User: What is the target, and where does the binder sit on it?

Model: The target is the ribonuclease VapC from Hyphomicrobiales. The binder, a nanobody, covers a patch of helices and loops where charged and hydrophobic side chains lie close together. Every structure and change in binding here is computed, not measured.

User: Here is the target sequence: MIALDTSAIVAIAMEEAEGDLFEEIVVARSAIVAPPTLLEARMVLTARVPDFAPRFLDNLVGWPSVTVVPFTLDMYRAASDAFLRFGKGRGHRAQLNFGDCLAYAVARTHAAPLLFKGDDFVHTDIEPAHETRA

And here is the starting nanobody: DVQLVESGGGLVQAGGSLRLSCAASGFTFSKSFMYWGRQAPGKGREWVSDIARYGGHKFYASSVKGRFTISRDNAKNTLYLQMNNLKPEDTALYYCVKLAPDSEGEPFFVWGQGTQVTVSS

Co-folded model of the target and the binder:
Amino acid sequence: MIALDTSAIVAIAMEEAEGDLFEEIVVARSAIVAPPTLLEARMVLTARVPDFAPRFLDNLVGWPSVTVVPFTLDMYRAASDAFLRFGKGRGHRAQLNFGDCLAYAVARTHAAPLLFKGDDFVHTDIEPAHETRA
Amino acid sequence: DVQLVESGGGLVQAGGSLRLSCAASGFTFSKSFMYWGRQAPGKGREWVSDIARYGGHKFYASSVKGRFTISRDNAKNTLYLQMNNLKPEDTALYYCVKLAPDSEGEPFFVWGQGTQVTVSS
Repeated sequence: MIALDTSAIVAIAMEEAEGDLFEEIVVARSAIVAPPTLLEARMVLTARVPDFAPRFLDNLVGWPSVTVVPFTLDMYRAASDAFLRFGKGRGHRAQLNFGDCLAYAVARTHAAPLLFKGDDFVHTDIEPAHETRA
Repeated sequence: DVQLVESGGGLVQAGGSLRLSCAASGFTFSKSFMYWGRQAPGKGREWVSDIARYGGHKFYASSVKGRFTISRDNAKNTLYLQMNNLKPEDTALYYCVKLAPDSEGEPFFVWGQGTQVTVSS
């Protein structure tokens, strides 16, 4: 079981180079995602493909391999810790933004590897769900 | 270049069935989300159904759910739409659709030429 970052959801939706592999991993390993990450993905996709964004996300949450989990107070605590340790402007090379901290928290509290695109999480203690080659 | 060629449209009586096909070329079909859209006379374009790359994950507009079935044959690079229990409001030009990057890498939807479906009451 893996957790989804916004960047992975967007890669699948937008036919980015990683989207094929990321979808295959989601089908093979099953995934969890919390509503704040779904909202961030909705906002990103709406800016790029407004007619498609709501359909894609409503479809995604209905996939048998995708489970929506609540964002809990324990996740808030994990996100707060991630911000202090890895947050943008905190002197760490990870430079996690707001949405990154939320996805980190879901992965951490569920002891799940995180599926993401790019290198922001590579410098954290989260396990990648995929090989982190560009 | 992406090419999408729809076929299988025609005139059918209400309650009837049709199967649409879309022959796809110019991209790796098996690694792409595929879509059906339609446009009824005097109306804007409407999304009908989607199919994901893997796992058989499918989506249907509420107006067609339970009556239409999307499928794909990756070996033949072909997308299908089985339409059952057709209604006069299903009368439209039906398009095979794919998301592709433009010359600047921005996403845009490529629509085929379309195949006409006409449902008589």

How do they fit together?

Model: Numbering runs sequentially along each chain, not by an antibody scheme. The binder's CDR1 and CDR2 loops meet the target's acidic Asp20 and Glu23, as well as Trp63. CDR3 lies against target Met14, Glu15, Arg48, Val49 and Phe52. Each variant is compared with its parent, the best design up to that point.

User: Binder Pro107 in CDR3 rests against target Met14, Arg48 and Val49. What's the predicted binding outcome of P107E?

Model: A large reduction, so the parent stays. No reliable bound structure emerges. Glutamate could in principle pair with Arg48, but it probably suits the nonpolar Met14 and Val49 poorly, and the loop loses proline's rigidity.

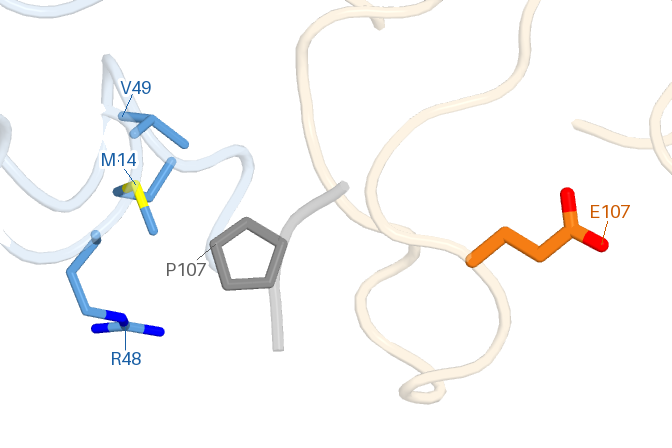
P107E is overlaid on the parent's pose, with the old side chain gray, the new one orange, and target Met14, Arg48 and Val49 blue. Only one of the repeated predictions is pictured each time, with dashes for its possible hydrogen bonds; a bond that most other predictions lack is treated as absent in the text.

User: Binder Lys31 in CDR1 forms a salt bridge with target Asp20. Tyr54 in CDR2 hydrogen-bonds to Asp20 and lies along Glu23 and Glu24. Does K31H+Y54E tend to improve or spoil binding?

Model: It is predicted to spoil it badly, leaving the nanobody's placement uncertain. Removing a positive charge and adding a negative one beside an acidic helix plausibly causes repulsion, though neither mutation can be blamed alone.

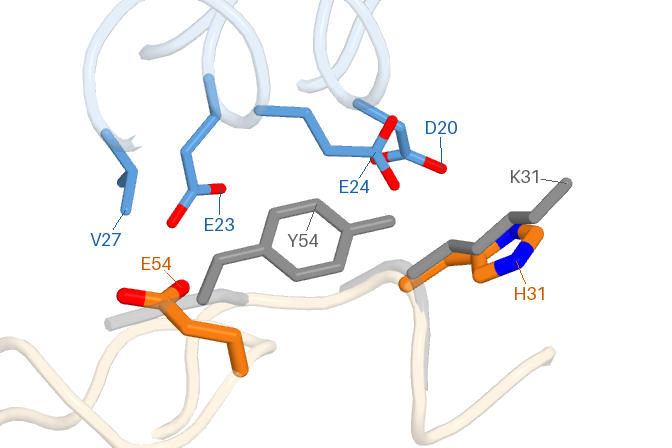
K31H+Y54E is shown with target Asp20, Glu23, Glu24 and Val27.

User: Binder His57 in CDR2 touches target Trp63. With H57Y, would the binder hold on more firmly?

Model: No, far less firmly in the prediction, and there is no dependable pose to inspect. Tyrosine is also aromatic, but it may be too long for this space.

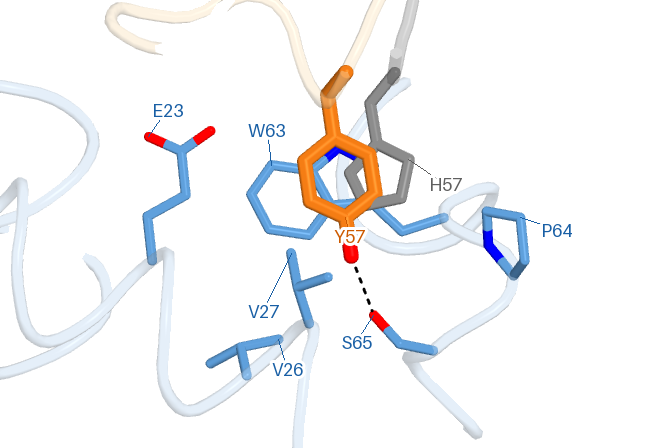
H57Y is shown among target Glu23, Val26, Val27, Trp63, Pro64 and Ser65.

User: Binder Leu99 in CDR3 contacts target Met14 and Glu15. State how L99M alters the interaction.

Model: The modelled interaction is enhanced, and this variant becomes the parent. Met99 keeps both contacts and also reaches target Phe52. Its longer, unbranched side chain probably spans the hydrophobic surface better than leucine does.

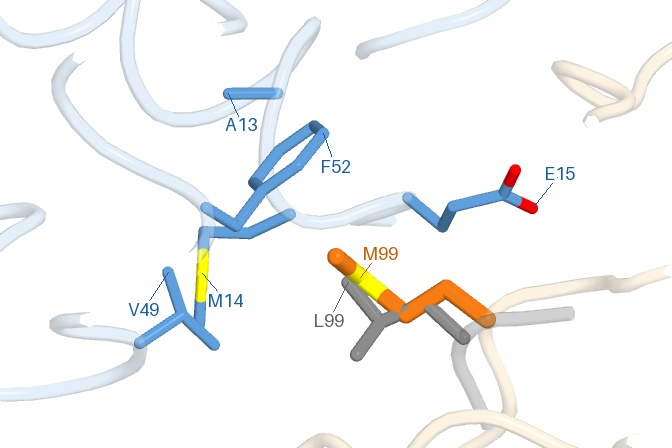
L99M is shown beside target Met14, Glu15, Val49 and Phe52.

User: Binder Phe109 in CDR3 sits against target Phe52. Does F109H reduce binding?

Model: Yes, predicted binding falls sharply, and no clear docking arrangement remains. Histidine's smaller, more polar ring is likely a poor replacement in a hydrophobic contact between two phenylalanines.

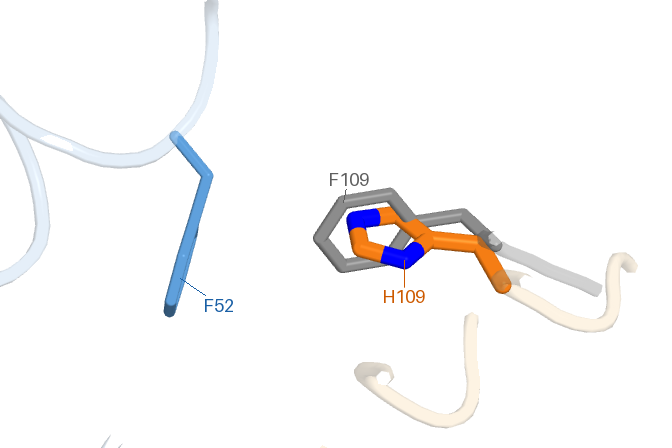
F109H is overlaid on the parent's pose next to target Phe52.

User: What's the binding outcome of K31N, which replaces the binder lysine paired with target Asp20?

Model: A predicted reduction. Asn31 still touches Asp20, but without a salt bridge. Elsewhere, binder Arg53 gains contact with target Ile12 and Gly19, while Met99 loses Glu15. The missing positive charge is the simplest explanation.

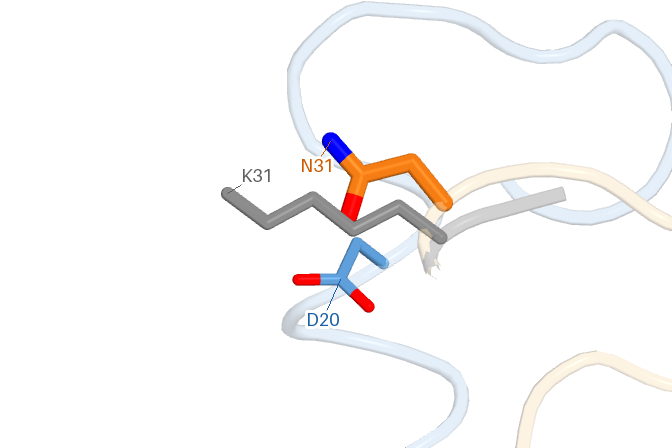
K31N is shown with target Asp20.

User: Binder Arg53 in CDR2 hydrogen-bonds to the backbone of target Ile12, leans on Asp20, and holds Glu23 by a salt bridge and a backbone hydrogen bond. Could you tell me whether R53N tends to improve or spoil binding?

Model: It is expected to spoil it severely, with no trustworthy pose. Asparagine presumably lacks the reach to tie Ile12 to Glu23, and it has no charge for the salt bridge.

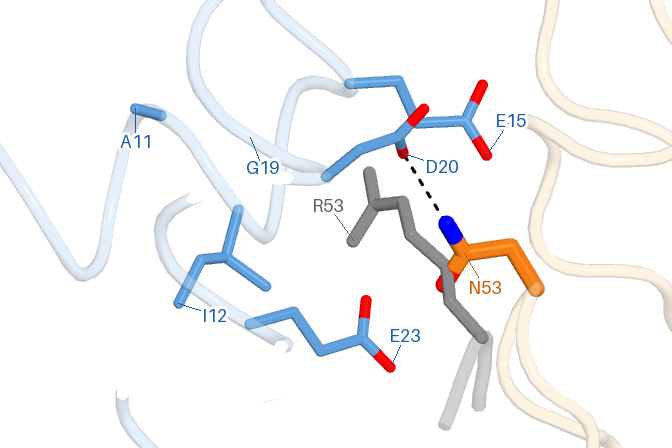
R53N is shown near target Ile12, Glu15, Gly19, Asp20 and Glu23.

User: In the parent, binder Tyr54 contacts target Asp20, Glu23, Glu24 and Val27, while Met99 contacts Met14, Glu15 and Phe52. Would Y54H+M99L give a firmer hold?

Model: No, the computed hold is less firm. His54 hydrogen-bonds to Glu23 and touches Val27, but loses Asp20 and Glu24. Leu99 keeps only Met14, and binder Arg53 picks up target Gly19. Both mutated positions cover less of the target, and one mutation undoes L99M, so the histidine's own effect is unclear.

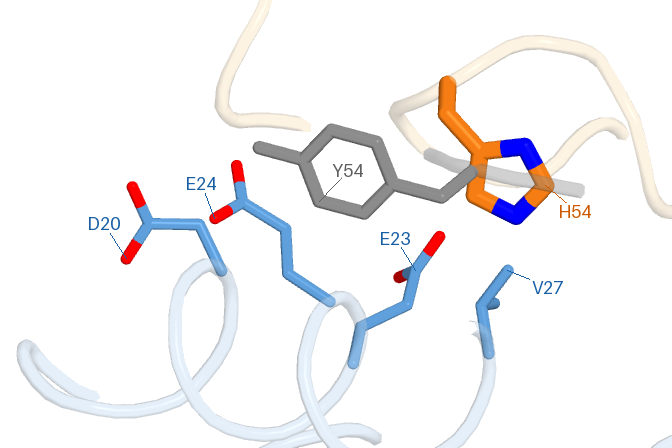
Y54H is shown with target Asp20, Glu23, Glu24 and Val27.

User: Binder Ala52 in CDR2 touches target Trp63, and Met99 lies against Met14, Glu15 and Phe52. State how A52H+M99R alters the interaction.

Model: The predicted interaction is greatly diminished, and the binder cannot be placed reliably. Histidine may crowd Trp63, or arginine may bring charge onto a largely hydrophobic patch despite the nearby Glu15. This pair cannot separate those possibilities.

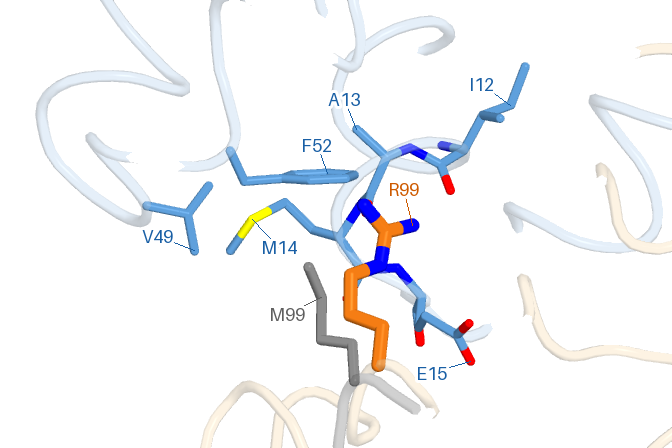
M99R is overlaid on the parent's pose among target Met14, Glu15, Val49 and Phe52.

User: Binder Tyr54 lies along the acidic helix, and Lys98 in CDR3 forms a salt bridge with target Glu15. Does Y54R+K98R reduce binding?

Model: Yes, by a wide margin in the prediction. Arginines look suited to these acidic partners, and without a credible pose, contacts cannot explain the result. The shape of the tyrosine or the lysine may matter as well as charge.

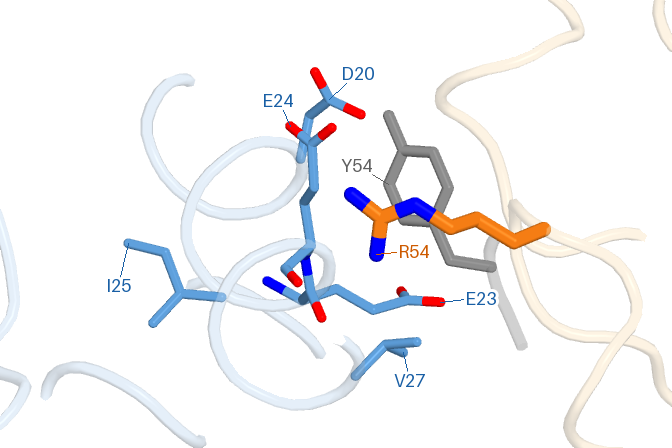
Y54R is overlaid on the parent's pose beside target Asp20, Glu23, Glu24 and Val27.

User: Binder Ala52 rests on target Trp63, while Gly56, also in CDR2, has no consistent contact. What's the binding outcome of A52G+G56V?

Model: A predicted improvement, so both mutations join L99M in the parent. Val56 meets target Val27, and Gly52 only grazes Glu23. Binder His57 gains a hydrogen bond to Glu23, and Tyr54 trades its backbone hydrogen bond with Glu23 for a bond to the backbone of Asp20. His57 also loses contact with target Pro64, as binder Phe59 does with Arg55. Valine may add hydrophobic contact while glycine lets the loop resettle, but neither is tested alone.

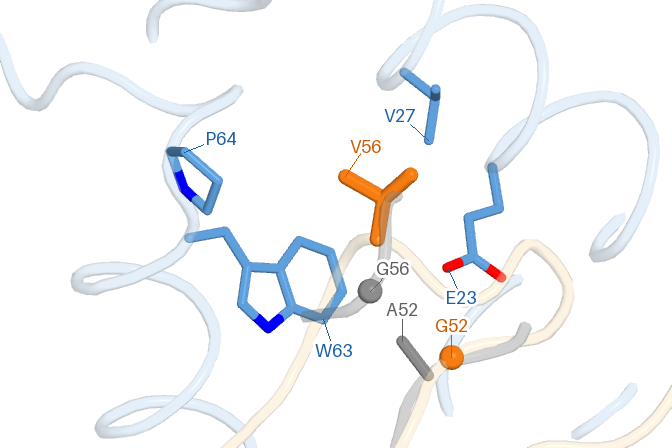
A52G+G56V is shown with target Glu23, Val27, Trp63 and Pro64.

User: Binder Arg53 now spans target Ile12, Gly19, Asp20 and Glu23, and Tyr54 contacts Asp20, Glu23 and Glu24. Does R53S+Y54H tend to improve or spoil binding?

Model: It tends to spoil modelled binding. Ser53 hydrogen-bonds to Asp20 and Glu23, while His54 bonds to Asp20 and touches Glu23 and Glu24. However, the salt bridge and the link to Ile12 disappear, and binder Phe33 loses target Phe56. The new hydrogen bonds apparently do not cover those losses.

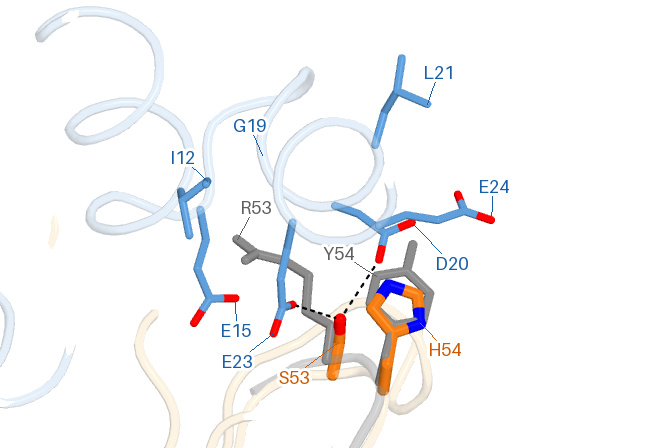
R53S+Y54H is shown near target Ile12, Gly19, Asp20, Glu23 and Glu24.

User: Binder Lys31 now touches target Asp20 without a salt bridge. Asp50 in CDR2 has a salt bridge to target Arg55 and a hydrogen bond to Asn59. Would K31E+D50S make the binder hold on more firmly?

Model: No, it is predicted to hold far less firmly, with no well-defined complex. Glu31 could repel Asp20, and serine cannot balance the charge of Arg55. Either or both may be responsible.

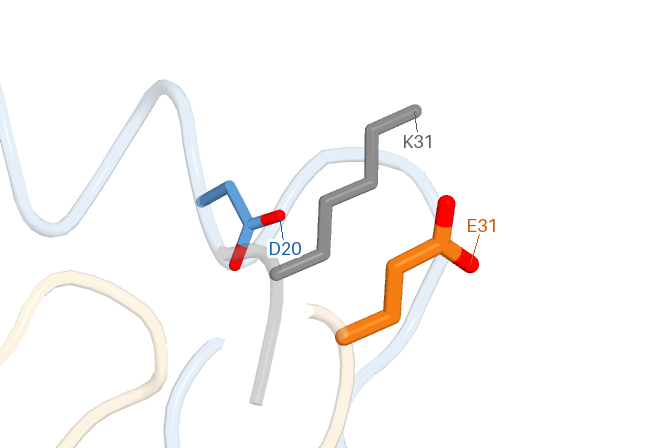
K31E is shown beside target Asp20.

User: Binder His57 now hydrogen-bonds to target Glu23 and Ser65 and nestles against Val27 and Trp63. State how H57N alters the interaction.

Model: The computed interaction is diminished. Asn57 keeps Trp63 and the bond to Ser65 but loses Glu23 and Val27. Together with H57Y, this suggests that histidine has a suitable mix of size and hydrogen-bonding ability.

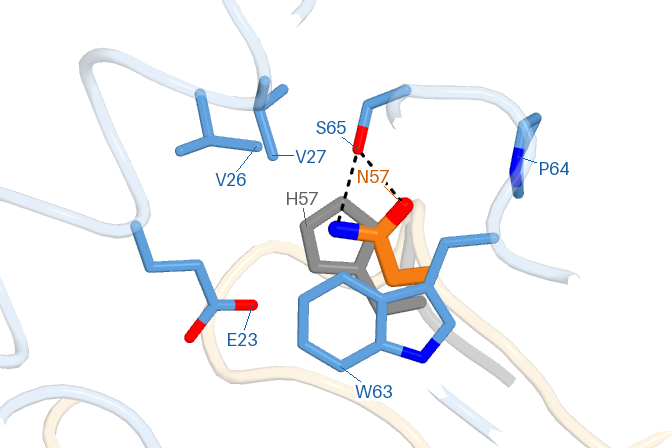
H57N is shown among target Glu23, Val26, Val27, Trp63, Pro64 and Ser65.

User: Binder Pro101 in CDR3 makes no lasting contact with the target. Does P101Y reduce binding?

Model: No, it increases predicted binding and is carried forward. Tyr101 lies against target Met14 and hydrogen-bonds to its backbone, while the backbone of binder Gly105 gains a hydrogen bond to Arg48. Tyrosine probably helps by offering both a ring and a polar group, and removing proline may let the loop adjust.

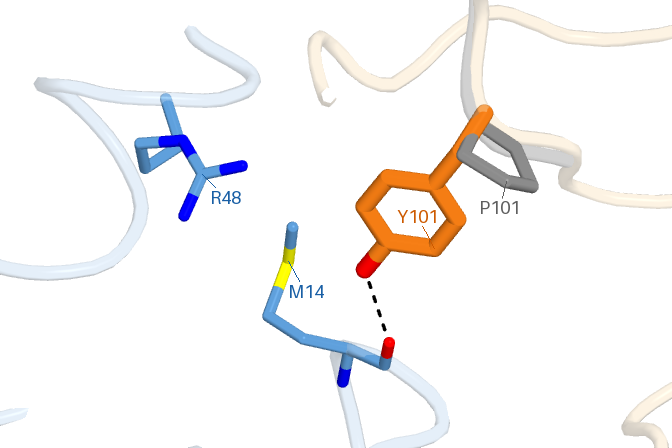
P101Y is shown with target Met14 and Arg48.

User: Which design ranks best overall?

Model: The one carrying A52G+G56V+L99M+P101Y. It is predicted to bind far better than the start, and its interface is modelled with confidence.

Its sequence is: DVQLVESGGGLVQAGGSLRLSCAASGFTFSKSFMYWGRQAPGKGREWVSDIGRYGVHKFYASSVKGRFTISRDNAKNTLYLQMNNLKPEDTALYYCVKMAYDSEGEPFFVWGQGTQVTVSS

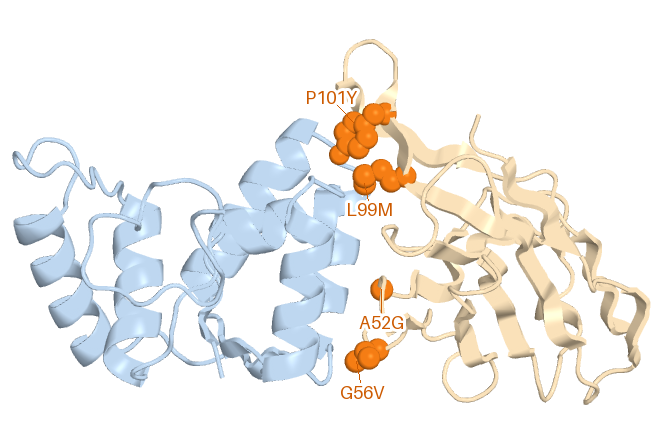
The whole final complex is shown with the target pale blue, the binder pale orange, and side chains that differ from the start as orange spheres.

User: What does this target want from a binder?

Model: Along the target's acidic helix, the predictions favor a binder with positive Lys31 near Asp20 and a long Arg53 linking Ile12 to Glu23. They also favor His57 between Glu23, Trp63 and Ser65, and the pairing of Gly52 with a hydrophobic Val56 against Val27. Binder Tyr54 and the salt-bridging Asp50 and Lys98 look worth keeping, though they change only in pairs. Phe33 contacts a broad surface but is untested.

Over the target's Met14, Val49 and Phe52, the predictions favor hydrophobic and aromatic CDR3 side chains: flexible Met99, Tyr101, compact Pro107 and Phe109.

They disfavor variants that put acids opposite the acidic helix, bring charged or polar groups onto that hydrophobic patch, shorten Arg53, or swap His57 for tyrosine or asparagine. Extra positive charge is no guarantee either, since each side chain apparently also has to fit its space.